The starting design is an 82-residue minibinder modelled against a bacterial polymerase nucleotidyl transferase domain-containing protein.

Target sequence: MDIPDTKRKALEIFISKLKAEVGDKLLGIYLFGSTAKGEVTPQSDIDVLVVYSDMAEEELLKVISDIGFQIACDLGELIEPVVMSKEEYESSLGSSPFLWEVLRFGVPLFTKRK

Starting binder: MIFRRLRRLRKKRKLYWRRFAQKVIEFIEEQEDNGLSDVAAEIEQELRDVLEILASTSSDEEAEIAIYKLSKLIKRFLRLLQ

Folding the sequences together gives this model.
Amino acid sequence: MDIPDTKRKALEIFISKLKAEVGDKLLGIYLFGSTAKGEVTPQSDIDVLVVYSDMAEEELLKVISDIGFQIACDLGELIEPVVMSKEEYESSLGSSPFLWEVLRFGVPLFTKRK
Amino acid sequence: MIFRRLRRLRKKRKLYWRRFAQKVIEFIEEQEDNGLSDVAAEIEQELRDVLEILASTSSDEEAEIAIYKLSKLIKRFLRLLQ
Repeated sequence: MDIPDTKRKALEIFISKLKAEVGDKLLGIYLFGSTAKGEVTPQSDIDVLVVYSDMAEEELLKVISDIGFQIACDLGELIEPVVMSKEEYESSLGSSPFLWEVLRFGVPLFTKRK
Repeated sequence: MIFRRLRRLRKKRKLYWRRFAQKVIEFIEEQEDNGLSDVAAEIEQELRDVLEILASTSSDEEAEIAIYKLSKLIKRFLRLLQ
């Protein structure tokens, strides 16, 4: 994966902390957007899709914003999340051009086994 | 279906950027070092103004503009930290 070093470090920290905070409720993390396509500039945000189950969406967004703030302060990198519950993800597979683009051109960073 | 999905996405983005912006405000207020104080105080005030608009607006368009402004102010803040 050909990504600038600070963006790679930001993603590694994001994945590690999100797995620690969300545990078994975390189903997947996917990189998409300009960073996934290799069209990144230093000013580009890091776009991620987070798929989850069995928790309140607001609670997940609070966790992600806290991790994102730490990363922004430490590395100067801004992560922009899109979150989907398992139900949204499954219902969007047949109907969402956004999700089709993520699955076709994005990079799976984490997927829960079974 | 598309408009309901766009409204739901806007709700998610609103929650995320509001909390992120609040953490930036808290960070600025906790700083006793005055190296960033004048520009940071401007950013804090602009963040508060945008958050008030976002909390009070019933316009989908105004909400979208406000969410975008939060992200831009946050990026400006991050450049000060560098």

The binder lays its first helix along the target helix running from Glu57 to Cys73 and the strand beside it, with support from its third helix. Its lysines and arginines meet acidic target residues around a largely nonpolar center. All structures and binding outcomes here come from computer prediction, not from measurement.

Each candidate edits the parent sequence, the best binder so far. Edited residues always belong to the binder, and the residues they contact belong to the target.

## Candidate 1

Leu9 changes to Phe, Tyr16 to Asp and Arg19 to Lys. Leu9 grazes Val82, Tyr16 nestles among Leu61, Ile64, Ser65 and Pro81, and Arg19 engages Lys62, Ser65 and Asp66.

Predicted binding is much weaker, and the edits are dropped. No reliable pose emerges, although a small, charged Asp seems a poor fit for Tyr16's mostly nonpolar site.

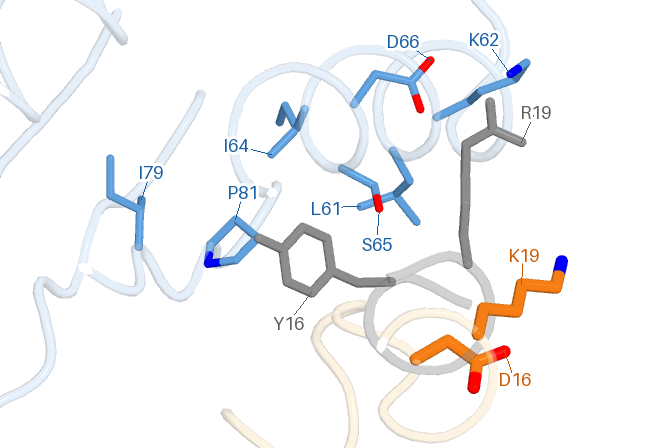
Tyr16 to Asp and Arg19 to Lys near target Leu61, Ser65 and Asp66, with old side chains gray, new ones orange and target residues blue. Only one of the repeated predictions is pictured each time, with dashes for its possible hydrogen bonds; a bond that most other predictions lack is treated as absent in the text.

## Candidate 2

The edits are Arg13 to Val, Tyr16 to Asp and Lys23 to Arg. Arg13 forms a salt bridge with Glu80, Tyr16 supplements its packing with a hydrogen bond to Ile79's backbone, and Lys23 meets Asp66 and Phe69.

The predicted effect is strongly negative, so the parent stays. Arg23 preserves its contacts, but Val13 trades Glu80 for Val82 and Asp16 retains only Pro81. Those losses probably outweigh binder Leu9's added packing.

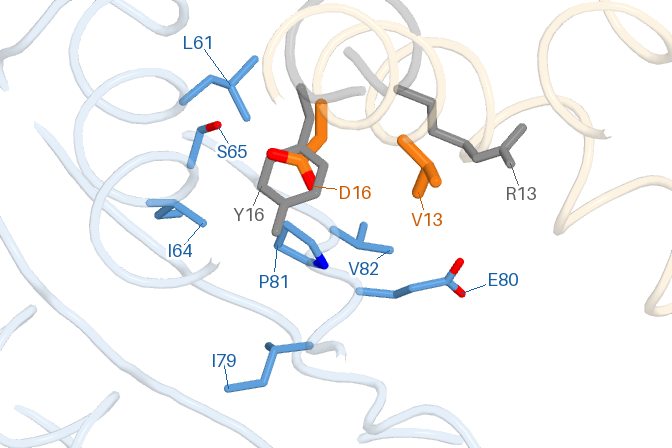
Tyr16 to Asp and Arg13 to Val beside target Leu61, Glu80, Pro81 and Val82.

## Candidate 3

Lys12 becomes Met, Arg13 becomes His and Lys23 becomes Tyr. Lys12 pairs with Glu57 and Glu88 and hydrogen-bonds to Val83's backbone, while the others pair with Glu80 and Asp66, respectively.

The set is predicted to be deleterious and is discarded. Met12 lies against Leu61 and Val83, His13 only skims the target, and Tyr23 hydrogen-bonds to Asp66. Removing so much positive charge likely suits this acidic surface poorly.

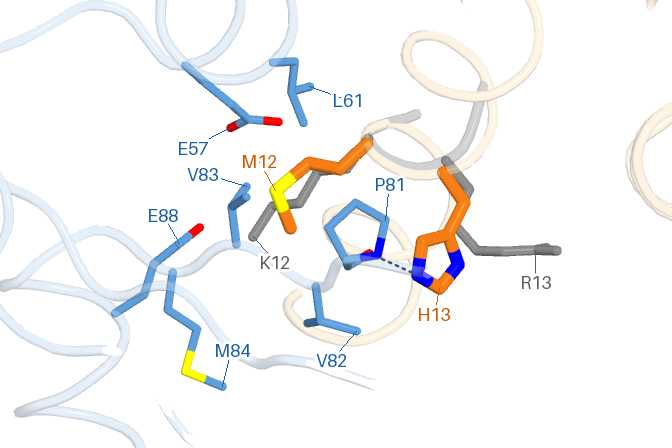
Lys12 to Met and Arg13 to His near target Glu57, Val83 and Glu88.

## Candidate 4

Arg19 and Lys23 both change to Asn. Each forms a salt bridge with Asp66, with Arg19 also touching Lys62 and Ser65, and Lys23 touching Phe69.

Predicted binding is stronger, and this becomes the parent sequence. Asn19 rests on Lys62, while Asn23 hydrogen-bonds to Asp66 and stays against Phe69. With the salt bridges gone, the contacts do not explain the gain.

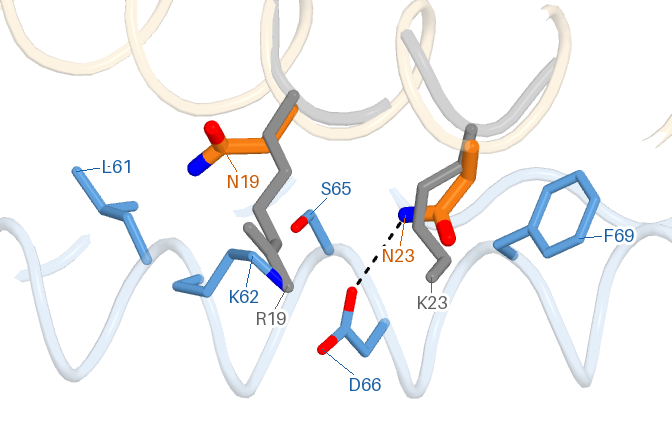
Arg19 to Asn and Lys23 to Asn facing target Lys62, Asp66 and Phe69.

## Candidate 5

This candidate takes Lys12 to Leu, Phe20 to Tyr and Phe77 to Leu. Lys12 bridges Glu57 and Glu88, Phe20 sits against Gly68, Phe69 and target Leu78, and Phe77 brushes Phe69.

The predicted effect is sharply negative, and nothing is kept. Tyr20 gains a hydrogen bond to Gly68's backbone but leaves target Leu78, and Leu77 makes no lasting contact. Leu12 cannot form salt bridges, a plausible contributor.

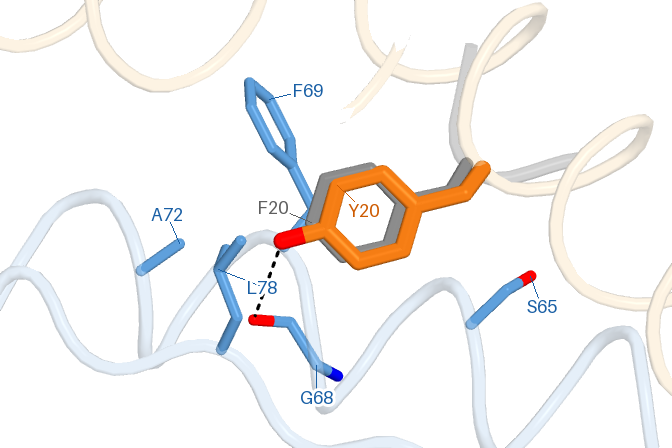
Phe20 to Tyr beside target Gly68, Phe69 and Leu78.

## Candidate 6

Arg13 goes to Val, Asn19 to His and Asn23 to Tyr. Arg13 pairs with Glu80, Asn19 touches Lys62, and Asn23 hydrogen-bonds to Asp66.

Predicted binding is far weaker, leaving the parent in place. His19 still touches Lys62, but Val13 loses hold of the target and Tyr23 packs without the hydrogen bond. Losing the polar links to Glu80 and Asp66 may be responsible.

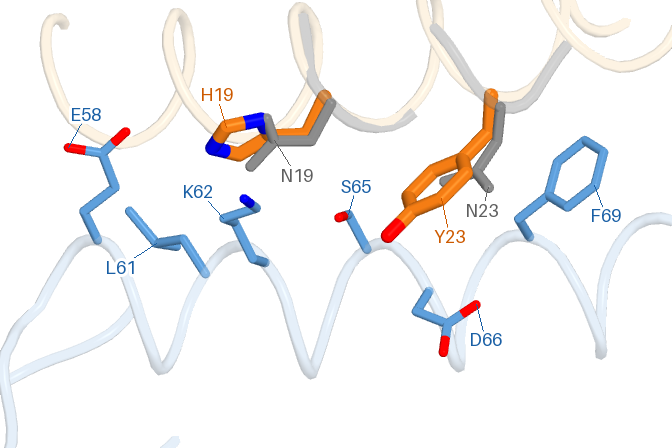
Asn23 to Tyr and Asn19 to His near target Lys62, Asp66 and Phe69.

## Candidate 7

The edits are Phe20 to Met, Asn23 to Leu and Lys75 to Arg. Phe20 and Asn23 share Phe69, with Asn23 also bonding to Asp66. Lys75 pairs with Asp45 and leans on target Leu78.

Together they are predicted to be neutral and are not adopted. Met20 covers Ser65, Gly68 and Phe69, Leu23 keeps Phe69, and Arg75 reproduces the lysine's contacts. The hydrogen bond to Asp66 therefore looks dispensable here.

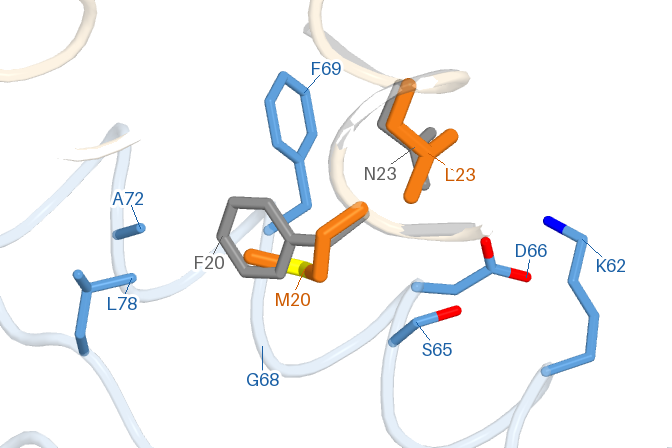
Phe20 to Met and Asn23 to Leu around target Ser65, Asp66 and Phe69.

## Candidate 8

Leu15 changes to Pro and Phe20 to Leu. Leu15 touches Glu58 and Leu61, while Phe20 spans Gly68, Phe69 and target Leu78.

The predicted effect is negative, and the parent stands. Pro15 keeps only Leu61, and Leu20 only Phe69. Reduced packing could be the cause, as could proline's tendency to disrupt helices.

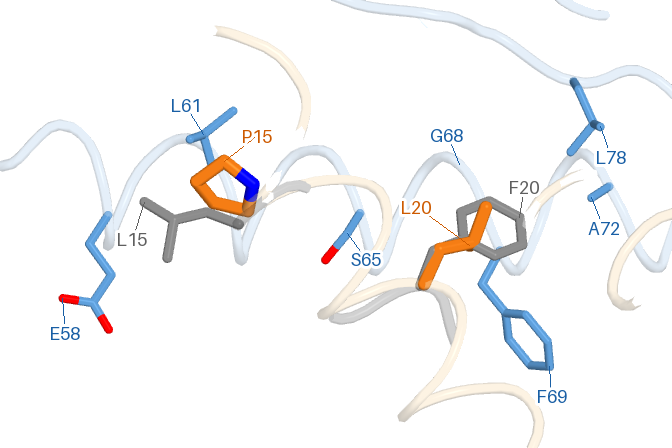
Phe20 to Leu and Leu15 to Pro near target Glu58, Leu61 and Phe69.

## Candidate 9

Leu9 becomes Ser and Trp17 becomes Arg. Leu9 lightly touches Val82, and Trp17 lies against target Leu78 and Glu80.

Predicted binding is essentially unchanged, so neither edit is retained. Ser9 makes no persistent contact, while Arg17 forms a salt bridge with Glu80 that may compensate for the lost ring.

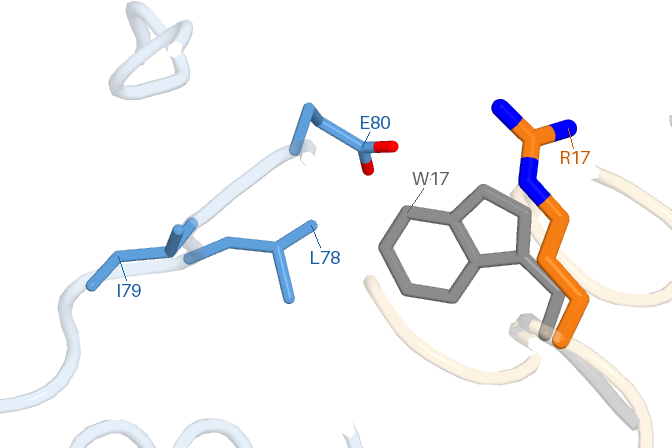
Trp17 to Arg beside target Leu78, Ile79 and Glu80.

## Candidate 10

Here Trp17 goes to Phe, Arg18 to Gln and Phe77 to Tyr. Trp17 covers target Leu78 and Glu80, Arg18 pairs with Glu58, and Phe77 grazes Phe69.

The combination is predicted to be neutral and is set aside. Phe17 stays on Glu80, while Gln18 and Tyr77 have no consistent partner, suggesting that the lost contacts contribute little.

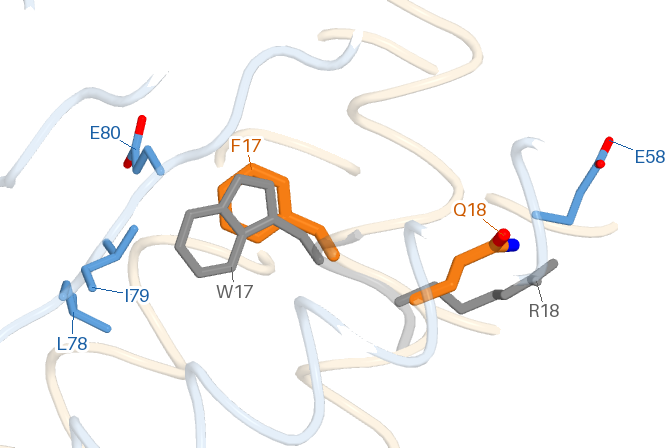
Trp17 to Phe and Arg18 to Gln near target Glu58, Leu78 and Glu80.

## Candidate 11

Lys12 changes to Arg and Leu15 to Ile. Lys12 links Glu57, Glu88 and Val83, and Leu15 rests on Glu58 and Leu61.

The predicted effect is negligible, and the parent is kept. Both replacements preserve those contacts, with Arg12 adding Leu61. Similar chemistry apparently does the same job.

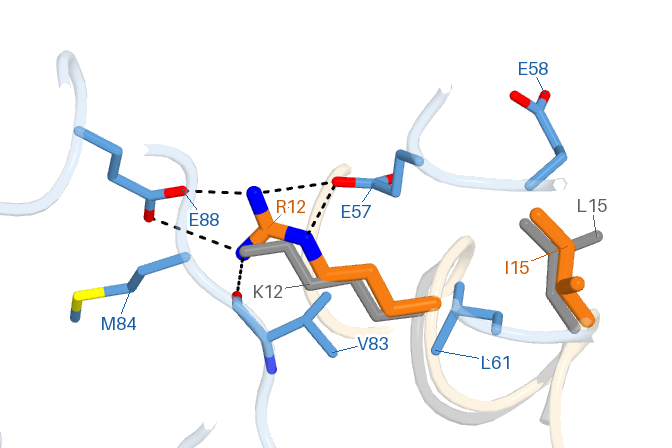
Lys12 to Arg and Leu15 to Ile facing target Glu57, Leu61 and Glu88.

## Candidate 12

Asn23 becomes Gly and binder Leu78 becomes Lys. Asn23 meets Asp66 and Phe69, while the leucine sits against Ala72 and the target's own Leu78.

The pair is predicted to be highly deleterious and is rejected. Gly23 hardly reaches Phe69, and Lys78 shifts from Ala72 toward Gly76 and Glu77. Glycine may loosen the helix, and lysine may fit this nonpolar patch badly.

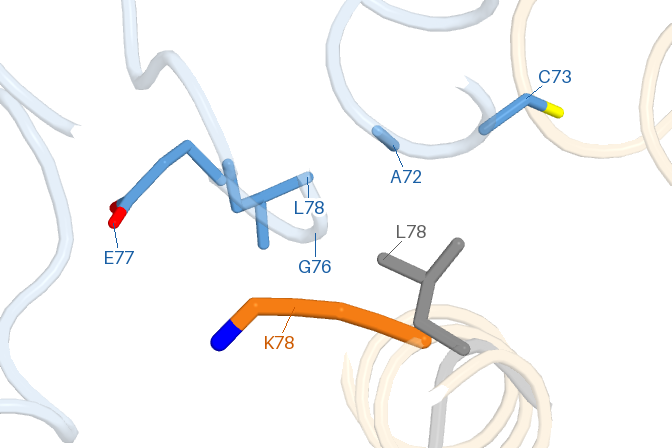
Binder Leu78 to Lys near target Ala72, Gly76, Glu77 and Leu78.

## Candidate 13

The edits are Asn19 to Arg, Phe77 to Leu and Gln82 to Val. Asn19 touches Lys62, Phe77 brushes Phe69, and Gln82 skims Ala72, Cys73 and Gly76.

Predicted binding is much weaker, and all are dropped. Arg19 regains its salt bridge to Asp66, but Leu77 and Val82 make no steady contact. Binder Leu81 also leaves Cys73, as in candidate 5, which shares Phe77 to Leu. That edit may unsettle the third helix.

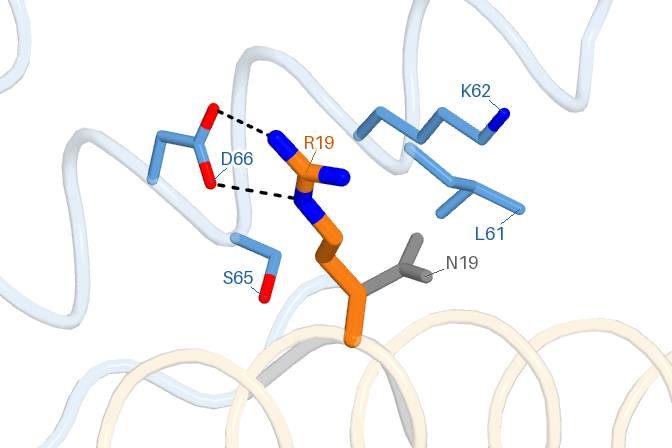
Asn19 to Arg beside target Lys62, Ser65 and Asp66.

## Candidate 14

Phe3 goes to Trp, Phe20 to Met and Phe27 to Arg. Phe3, in the N-terminal loop, has no regular partner, whereas Phe20 and Phe27 both touch Phe69.

The predicted effect is positive, making this the parent sequence. Met20 and Arg27 keep Phe69, and Trp3 settles against Phe32, Asp47, Glu80, Val82 and Phe98. Binder Arg4 now pairs with Asp47 and Glu80, and binder Leu6 reaches Phe98. The newly docked loop is the likeliest explanation, though no edit is tested alone.

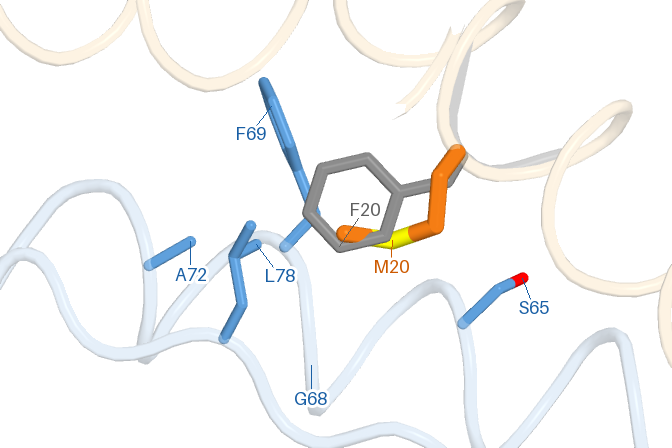
Phe20 to Met against target Ser65, Gly68 and Phe69.

## Candidate 15

Arg4 changes to Met and Leu81 to Lys. Arg4 forms salt bridges with Asp47 and Glu80, and Leu81 rests on Cys73.

Predicted binding is weaker, so the parent remains. Neither replacement holds a contact, and binder Trp3 loses Phe32, Asp47 and Glu80. Arg4 may help pin the loop down, though losing Leu81's packing could matter too.

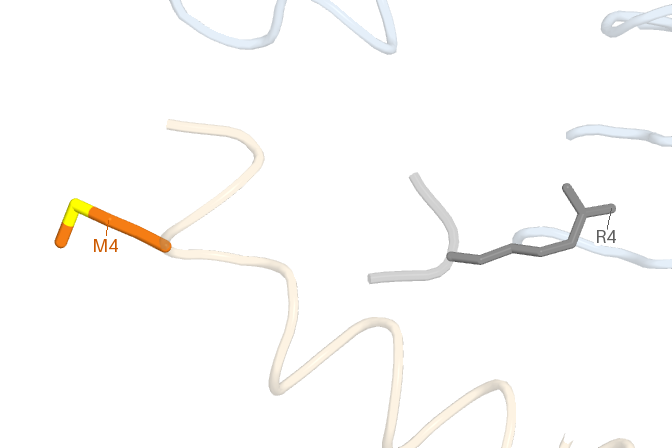
Arg4 to Met, with the old binder laid onto the new pose and no target residue close enough to draw.

## Candidate 16

Lys12 to Arg and Leu15 to Ile are tried on the current parent, where Lys12 links Glu57, Glu88 and Val83's backbone, and Leu15 touches Leu61.

The pair is again predicted to be neutral and is not kept. Arg12 adds packing on Val83 and Ile15 on Glu58, apparently too little to matter.

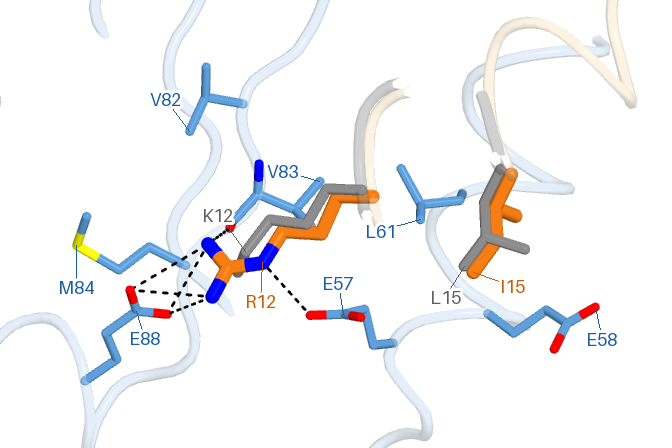
Lys12 to Arg and Leu15 to Ile near target Glu57, Glu58, Val83 and Glu88.

## What the predictions favor

The best design is candidate 14, with stronger predicted binding than the start. It carries Phe3 to Trp, Arg19 to Asn, Phe20 to Met, Lys23 to Asn and Phe27 to Arg.

Final binder: MIWRRLRRLRKKRKLYWRNMAQNVIERIEEQEDNGLSDVAAEIEQELRDVLEILASTSSDEEAEIAIYKLSKLIKRFLRLLQ

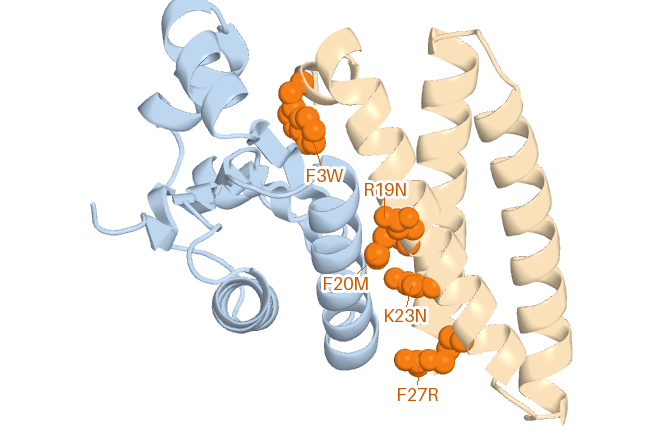
The final complex, with the target pale blue, the binder pale orange and side chains that differ from the start as orange spheres.

Because edits come in groups, preferences at single positions are inferences. The predictions favor a binder with Tyr16 against target Leu61, Ile64 and Pro81, Phe or Met at position 20 against target Phe69, and leucines at 78 and 81 over target Ala72 and Cys73. Binder Trp3 extends this packing to target Phe32 and Phe98.

Positive charge is favored at binder positions 4, 12, 13 and 75, facing target Asp47, Glu57, Glu88, Glu80 and Asp45. Near target Asp66, however, neutral Asn at binder positions 19 and 23 is preferred to the original charged pair. Binder positions 9, 17 and 18 appear tolerant.

The predictions argue against stripping charge from binder positions 4, 12 or 13, or adding it at 16, 78 or 81. They also discourage Pro or Gly in the first helix, Tyr at 23 and Leu at 77.